# A minibinder on the surface of a Nudix hydrolase domain

The surface covered by this binder is a patch of strands and loops, edged by helices, on a Nudix hydrolase domain-containing protein from the Microgenomates group. It mixes exposed tyrosines with acidic and basic side chains. The binder, 75 residues long, meets it with three helices and a short C-terminal tail. All structures and binding effects described here are computed, and none has been measured.

Target sequence: MKKVATSAGGIFVKKDKDKIYLLLLKYTYIRGLGFLKGHIEKDETTEQAAIREIKEEAGLEDVKIVKKIGKVVRNTVEKNGEEVTKTIHLFLMSTSEFNHQQSEEEYDWFEYELAISRMAYKEDAEFLRKIRKNILELK

Starting binder: DELSEALRDLARRLDEMSPKEAAREFRRLEAAYGAEAFFEAFRRVVAPGGGVPEPSEELRERMQRFLVSLFFDKR

Computed backbone of the complex, before any changes:
């Protein structure tokens, strides 16, 4: 029986003129992109885990959930070689204090269509395509 | 080089291996050659025009998925 693992994370959206940008994780040594996320801990809701992980990863104190936008499910292999079905709950988020770290190697803003082409997992790219309506509806 | 050829050989056998067997082999190569050399060779093997014979697009995707899940996407 395959193991299951559950993670939660968030997506920040920035509109600049007619372009939409997403804050995404850059994987070291490769050109792949991923969502900012982490494992849900004991006694956390998915919302609590998403906020905690974003605060930890992005160094933000003021993180708010705008809405839940869905989940991604993918089959992966953990460090010990064990097969895992991973579910990733994703939320649109906002912050009043976002400090863009231009020299940070871990994450940056990527234009929406470029982001879709660069996601390391095809399931993540498909998720970005599926949430287009939610992203376009943000003010 | 030896590492790139080992990676191509492993890629050709990937469909015949369990995920645990594949993970063990990739990790063994990473441990033997070191992270920087391993990932540099991995990028060369999965890139378009990266080897003779080249992996198919499906095989490239599967190898990239293994690399990301085993070494980078740990959360």

Mutations are always in the binder. Each mutant is built on and compared with the reference, the best design so far.

## The binder's helices and tail

In the starting design, Arg27 lies against target Lys79 and hydrogen-bonds to its backbone, while Phe66 rests on target Val77. Introduced into this binder, Arg27Phe/Phe66Ala is predicted to be neutral for binding, so the reference stands. Phe27 still touches Lys79, but Ala66 has no lasting contact. Either the lost interactions matter little here or the two mutations offset each other.

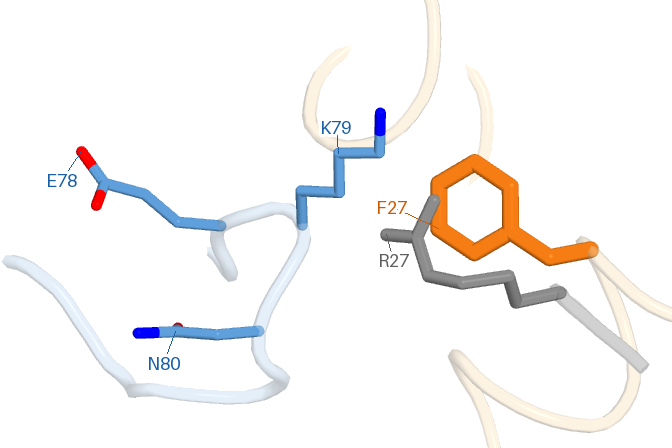
Arg27Phe beside target Glu78, Lys79 and Asn80, with the old side chain gray, the new one orange and target residues blue. In every panel, a dashed line is a polar contact in that particular model; the discussion ignores those that don't recur across predictions.

Pro19Val/Arg43Lys/Arg65Ala/Ser69Arg spans three helices. Pro19 touches target Glu83, Arg43 bonds to the backbone of target Tyr29, Arg65 meets target Tyr121 and Glu123, and Ser69 sits on target Thr76. The predicted effect on binding is unfavorable, and the set is dropped. No reliable bound arrangement emerges. Losing the salt bridge to Glu123 or crowding Thr76 could contribute, but neither is tested alone.

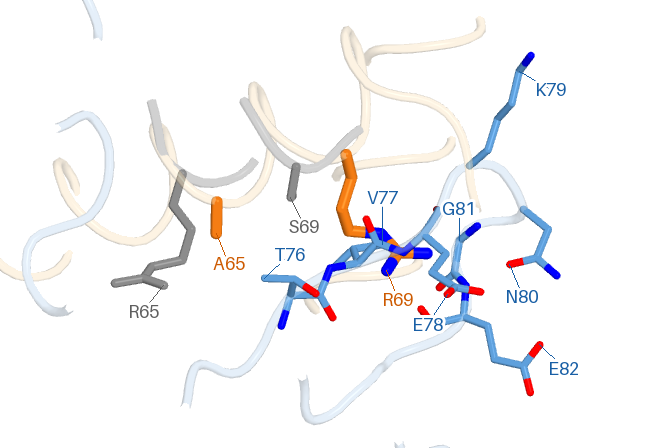
Arg65Ala and Ser69Arg, overlaid on the reference pose near target Thr76, Val77 and Glu78.

Phe39Val/Gln64Thr/Lys74Trp/Arg75Leu alters residues that contact target Tyr29, graze target Ala120, bond to target His39 and pair with target Glu53 and Glu57, respectively. Introduced into the reference, it produces a predicted loss in binding and is set aside. Its placement is uncertain, so the cause could lie in the less charged tail, the smaller residue at 39 or elsewhere.

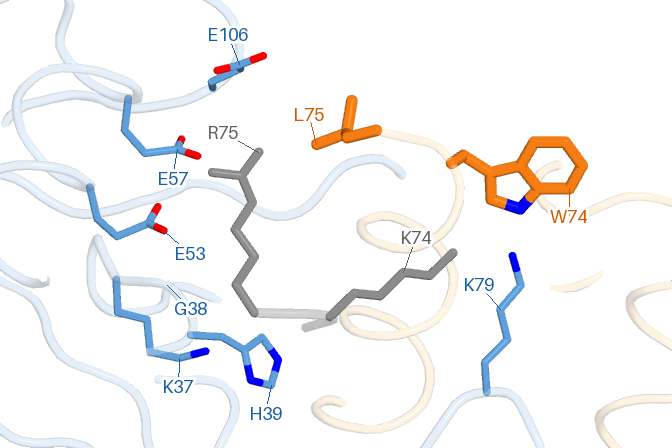
Arg75Leu and Lys74Trp, overlaid on the reference pose near target Lys37, His39, Glu53 and Glu57.

## Around target Thr76, Val77 and Tyr121

Ser69Gly removes the side chain resting on target Thr76. Put simply, it is expected to make the binder stick more tightly, and this mutant becomes the reference. Gly69 only brushes target residues 76 to 79 and Tyr121, and some packing is lost elsewhere. The contacts do not explain the gain.

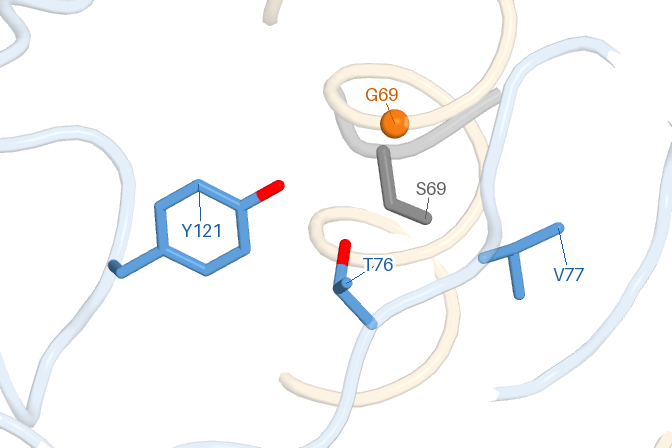
Ser69Gly with target Thr76, Val77 and Tyr121.

Gly69Tyr/Arg75Leu replaces that lightly touching glycine and the terminal arginine, which now lies against target His39. Should the pair be adopted, the target is predicted to be held far more weakly, so it is not kept. The model cannot place the mutant with confidence. A tyrosine may be too large for the space at 69, though Leu75 could share responsibility.

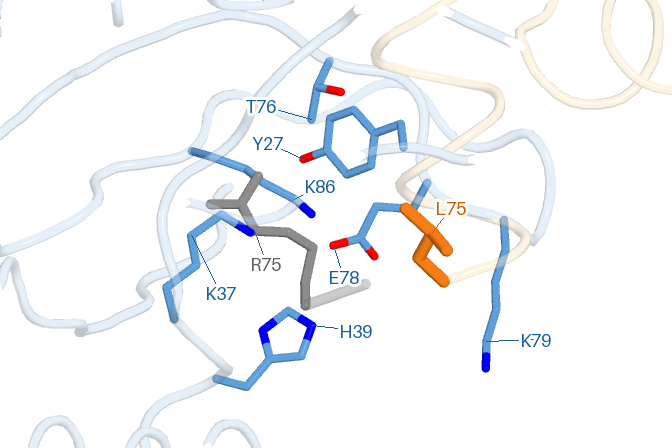
Arg75Leu, overlaid on the reference pose near target Lys37, His39 and Lys86.

Gln64 grazes target Ala120, whereas Asp73 forms salt bridges with target Lys37 and Arg74 and hydrogen bonds with target Tyr27 and Tyr121. Given Gln64Phe/Asp73Phe, predicted binding drops steeply, and the reference stays. No dependable pose is found. Phenylalanine can replace none of the carboxylate's polar bonds, a plausible cause, although Phe64 is also present.

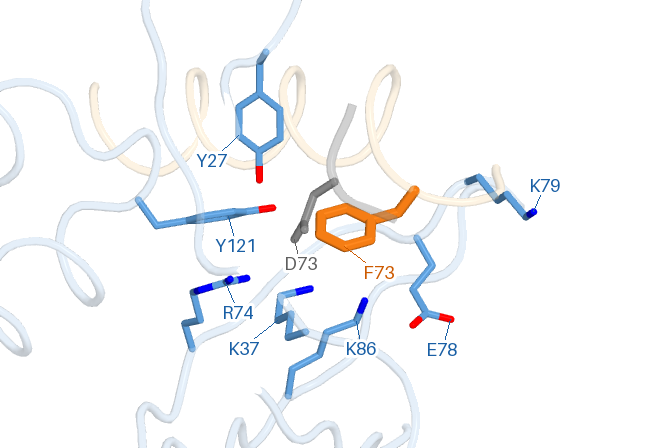
Asp73Phe, overlaid on the reference pose among target Tyr27, Lys37, Arg74 and Tyr121.

Phe39His/Gln64Phe combines the same mutation near target Ala120 with a change to the ring covering target Tyr29 and Ile30. Introduced into this binder, it is a large predicted setback and is discarded. The bound position is again unresolved. Histidine may be too polar for this patch, or Phe64, common to both steep losses in this pair of mutants, may be poorly accommodated.

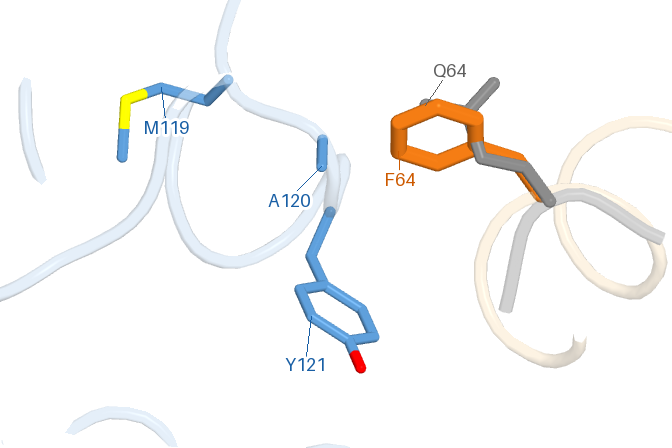
Gln64Phe, overlaid on the reference pose beside target Met119, Ala120 and Tyr121.

Lys20Ile/Arg27Lys/Asp73Val/Arg75Lys changes residues that skim target Asn80 and Gly81, bond to target Lys79, bridge target Lys37 and Arg74, and touch target His39. For binding, the computed verdict is unfavorable, and the mutant goes no further. It has no trustworthy pose. The two lysine substitutions preserve charge, so suspicion falls on the lost Asp73 carboxylate, without proof.

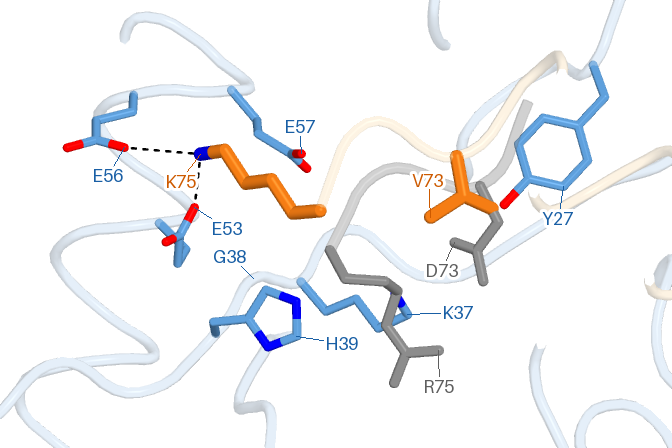
Arg75Lys and Asp73Val near target Tyr27, Lys37, His39 and Glu57.

Pro19Ser/Gly69Asp replaces the proline on target Glu83 and the glycine near target Thr76. Introduced into the reference, it produces a predicted gain in binding and is carried forward. Ser19 hydrogen-bonds to Glu83 and reaches target Val77. Asp69 lies against Thr76 and Val77, bonding to the Val77 backbone and to target Tyr121. Short polar side chains seem to suit both sites, though their contributions cannot be separated.

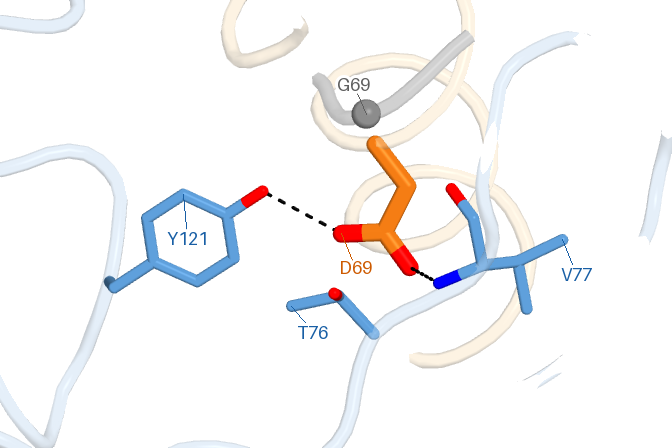
Gly69Asp with target Thr76, Val77 and Tyr121.

## The edges of the interface

Arg75Ser shortens the terminal residue, which in this reference pairs with target Glu57 and Glu104 and bonds through its backbone to target Lys37. Put simply, the binder is predicted to stick about as before, and arginine is retained. Ser75 makes only glancing contacts. The salt bridges appear dispensable, perhaps because they are exposed to water on a mobile chain end.

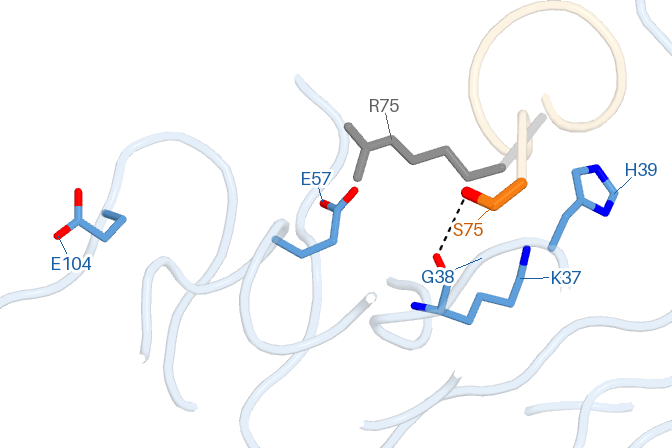
Arg75Ser near target Lys37, His39, Glu57 and Glu104.

Glu36Arg reverses the charge of a residue that just reaches target Tyr29. Should it be adopted, the target is expected to be held about equally tightly, so the reference is unchanged. Arg36 touches the ring just as lightly, suggesting that charge matters little here.

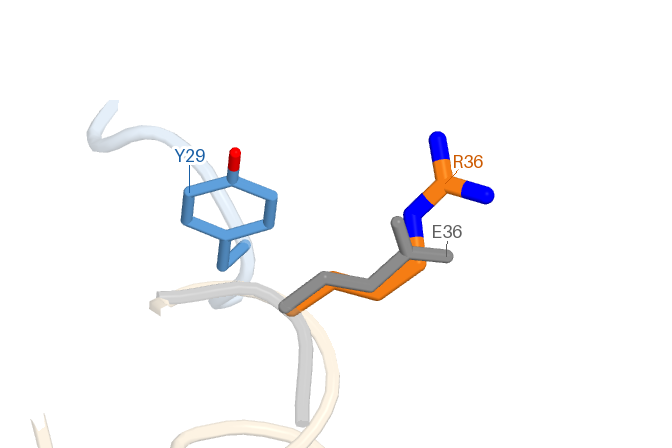
Glu36Arg beside target Tyr29.

## Target Lys79 and Tyr29

Arg27Asn/Lys74Gln neutralizes the arginine bonded to the backbone of target Lys79 and a lysine grazing target His39. Given this pair, predicted binding rises, making it the new reference. Asn27 keeps the backbone bond and adds another to the Lys79 side chain, while Gln74 remains peripheral. Binder Leu70 and Phe71 gain contact with target Val77 and Lys79, respectively. The extra bond and reduced positive charge near Lys79 may both help.

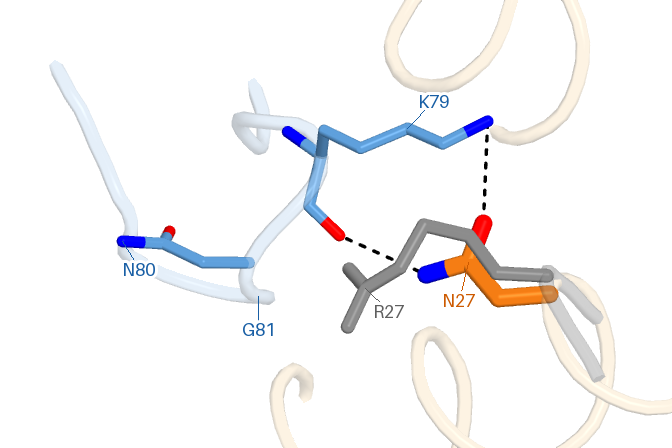
Arg27Asn with target Lys79, Asn80 and Gly81.

Ala32Arg/Ala35Pro changes one alanine with no persistent target contact and another resting on target Tyr29. Introduced into this binder, the pair is predicted to be neutral and is not kept. Arg32 stays clear of the target and Pro35 takes over the Tyr29 contact, so the interface changes little.

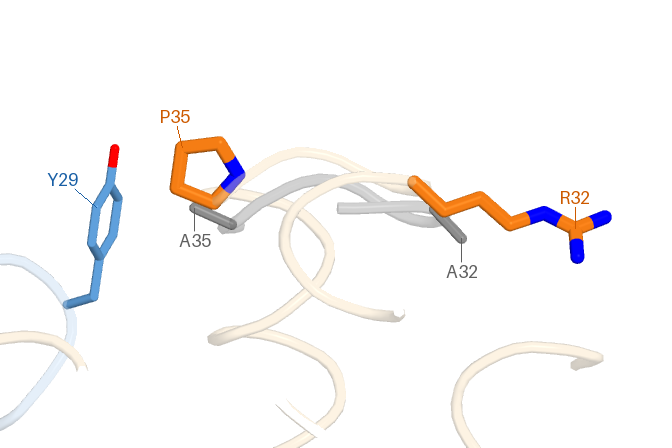
Ala35Pro and Ala32Arg near target Tyr29.

Asn27Phe alone replaces the amide bonded to the backbone and side chain of target Lys79. The predicted effect is unfavorable, and asparagine stays. Phe27 touches the lysine without hydrogen bonding, and binder Leu70 loses its packing. Since phenylalanine was tolerated earlier in place of arginine, alongside Phe66Ala, the side-chain bond may be asparagine's particular advantage.

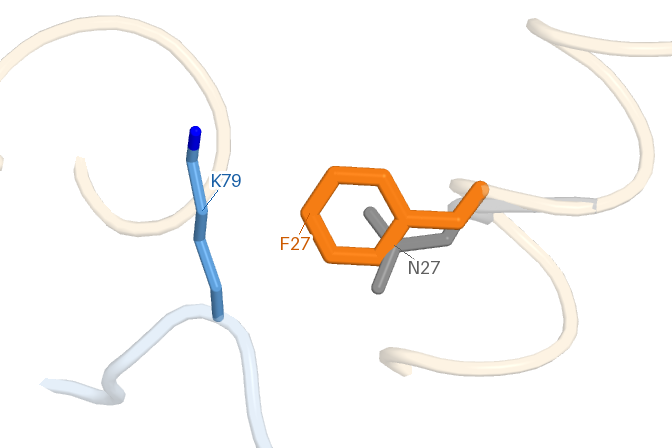
Asn27Phe against target Lys79.

Asn27Val/Ala35Tyr/Arg43Thr/Asp69Ala alters the partner of target Lys79, two residues contacting target Tyr29, and the aspartate linking target Val77 and Tyr121. Introduced into the reference, it produces a large predicted loss and is rejected. Tyr35 and Thr43 maintain the Tyr29 contacts, but Val27 and Ala69 offer only packing. The missing hydrogen bonds at those two sites are the likeliest explanation.

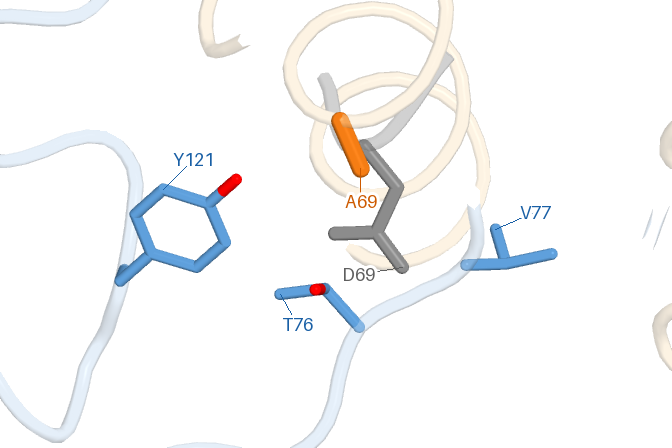
Asp69Ala with target Thr76, Val77 and Tyr121.

In Ala35Pro/Glu36Arg/Gly51Leu/Phe66Met, the first two positions rest on target Tyr29, Gly51 has no regular target contact, and Phe66 covers target Val77. Put simply, the set is predicted to make the binder stick more tightly, and it becomes the reference. Each new residue keeps its predecessor's partner, and Leu51 remains off the interface. Pro35 and Arg36 each appeared in a neutral mutant earlier, so Met66, Leu51 or the combination may be responsible. The contacts give no clear answer.

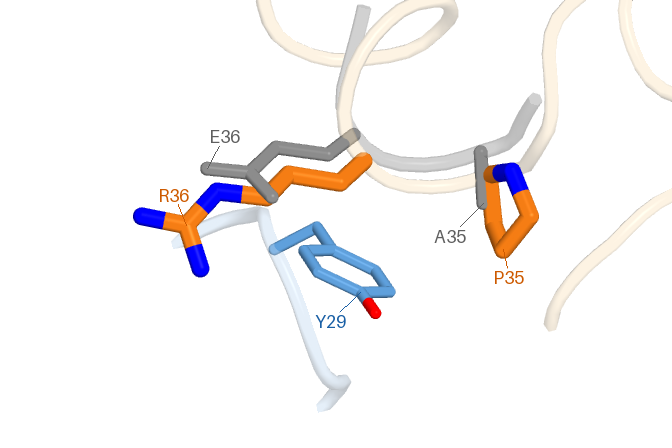
Glu36Arg and Ala35Pro beside target Tyr29.

## The interface as a whole

This last reference is the best design overall, with a confidently modelled interface and predicted binding far better than at the start. It carries Pro19Ser/Arg27Asn/Ala35Pro/Glu36Arg/Gly51Leu/Phe66Met/Ser69Asp/Lys74Gln.

Final binder: DELSEALRDLARRLDEMSSKEAAREFNRLEAAYGPRAFFEAFRRVVAPGGLVPEPSEELRERMQRMLVDLFFDQR

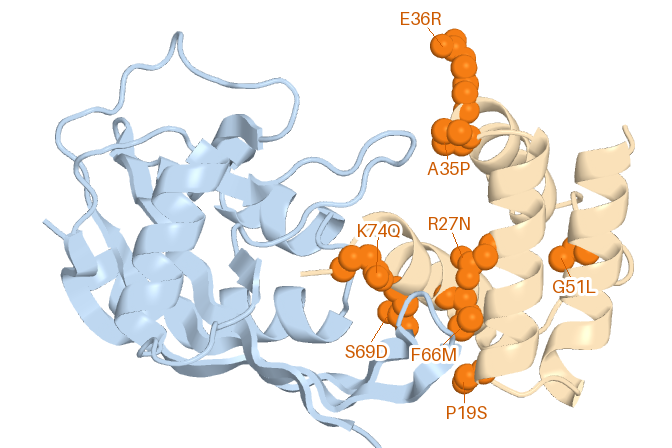
The final complex, with the target pale blue, the binder pale orange and side chains that differ from the start as orange spheres.

The predictions favor short polar side chains along the target's stretch from Thr76 to Glu83: binder Asn27 at Lys79, Asp69 between Val77 and Tyr121, and Ser19 at Glu83. They also favor keeping binder Asp73 among target Lys37, Arg74 and Lys86. Nonpolar packing surrounds these bonds, with binder Phe39 on target Tyr29, Phe72 on target Tyr27 and Ile30, and Met66 and Leu70 on target Val77. Binder positions 32, 36 and 75 appear more permissive.

The predictions disfavor exchanging the hydrogen-bonding groups at binder positions 27, 69 and 73 for hydrophobic ones, as well as bulky residues at 64 and 69. Of these cautions, only the one at 27 rests on a single mutation, while the others are inferred from combinations.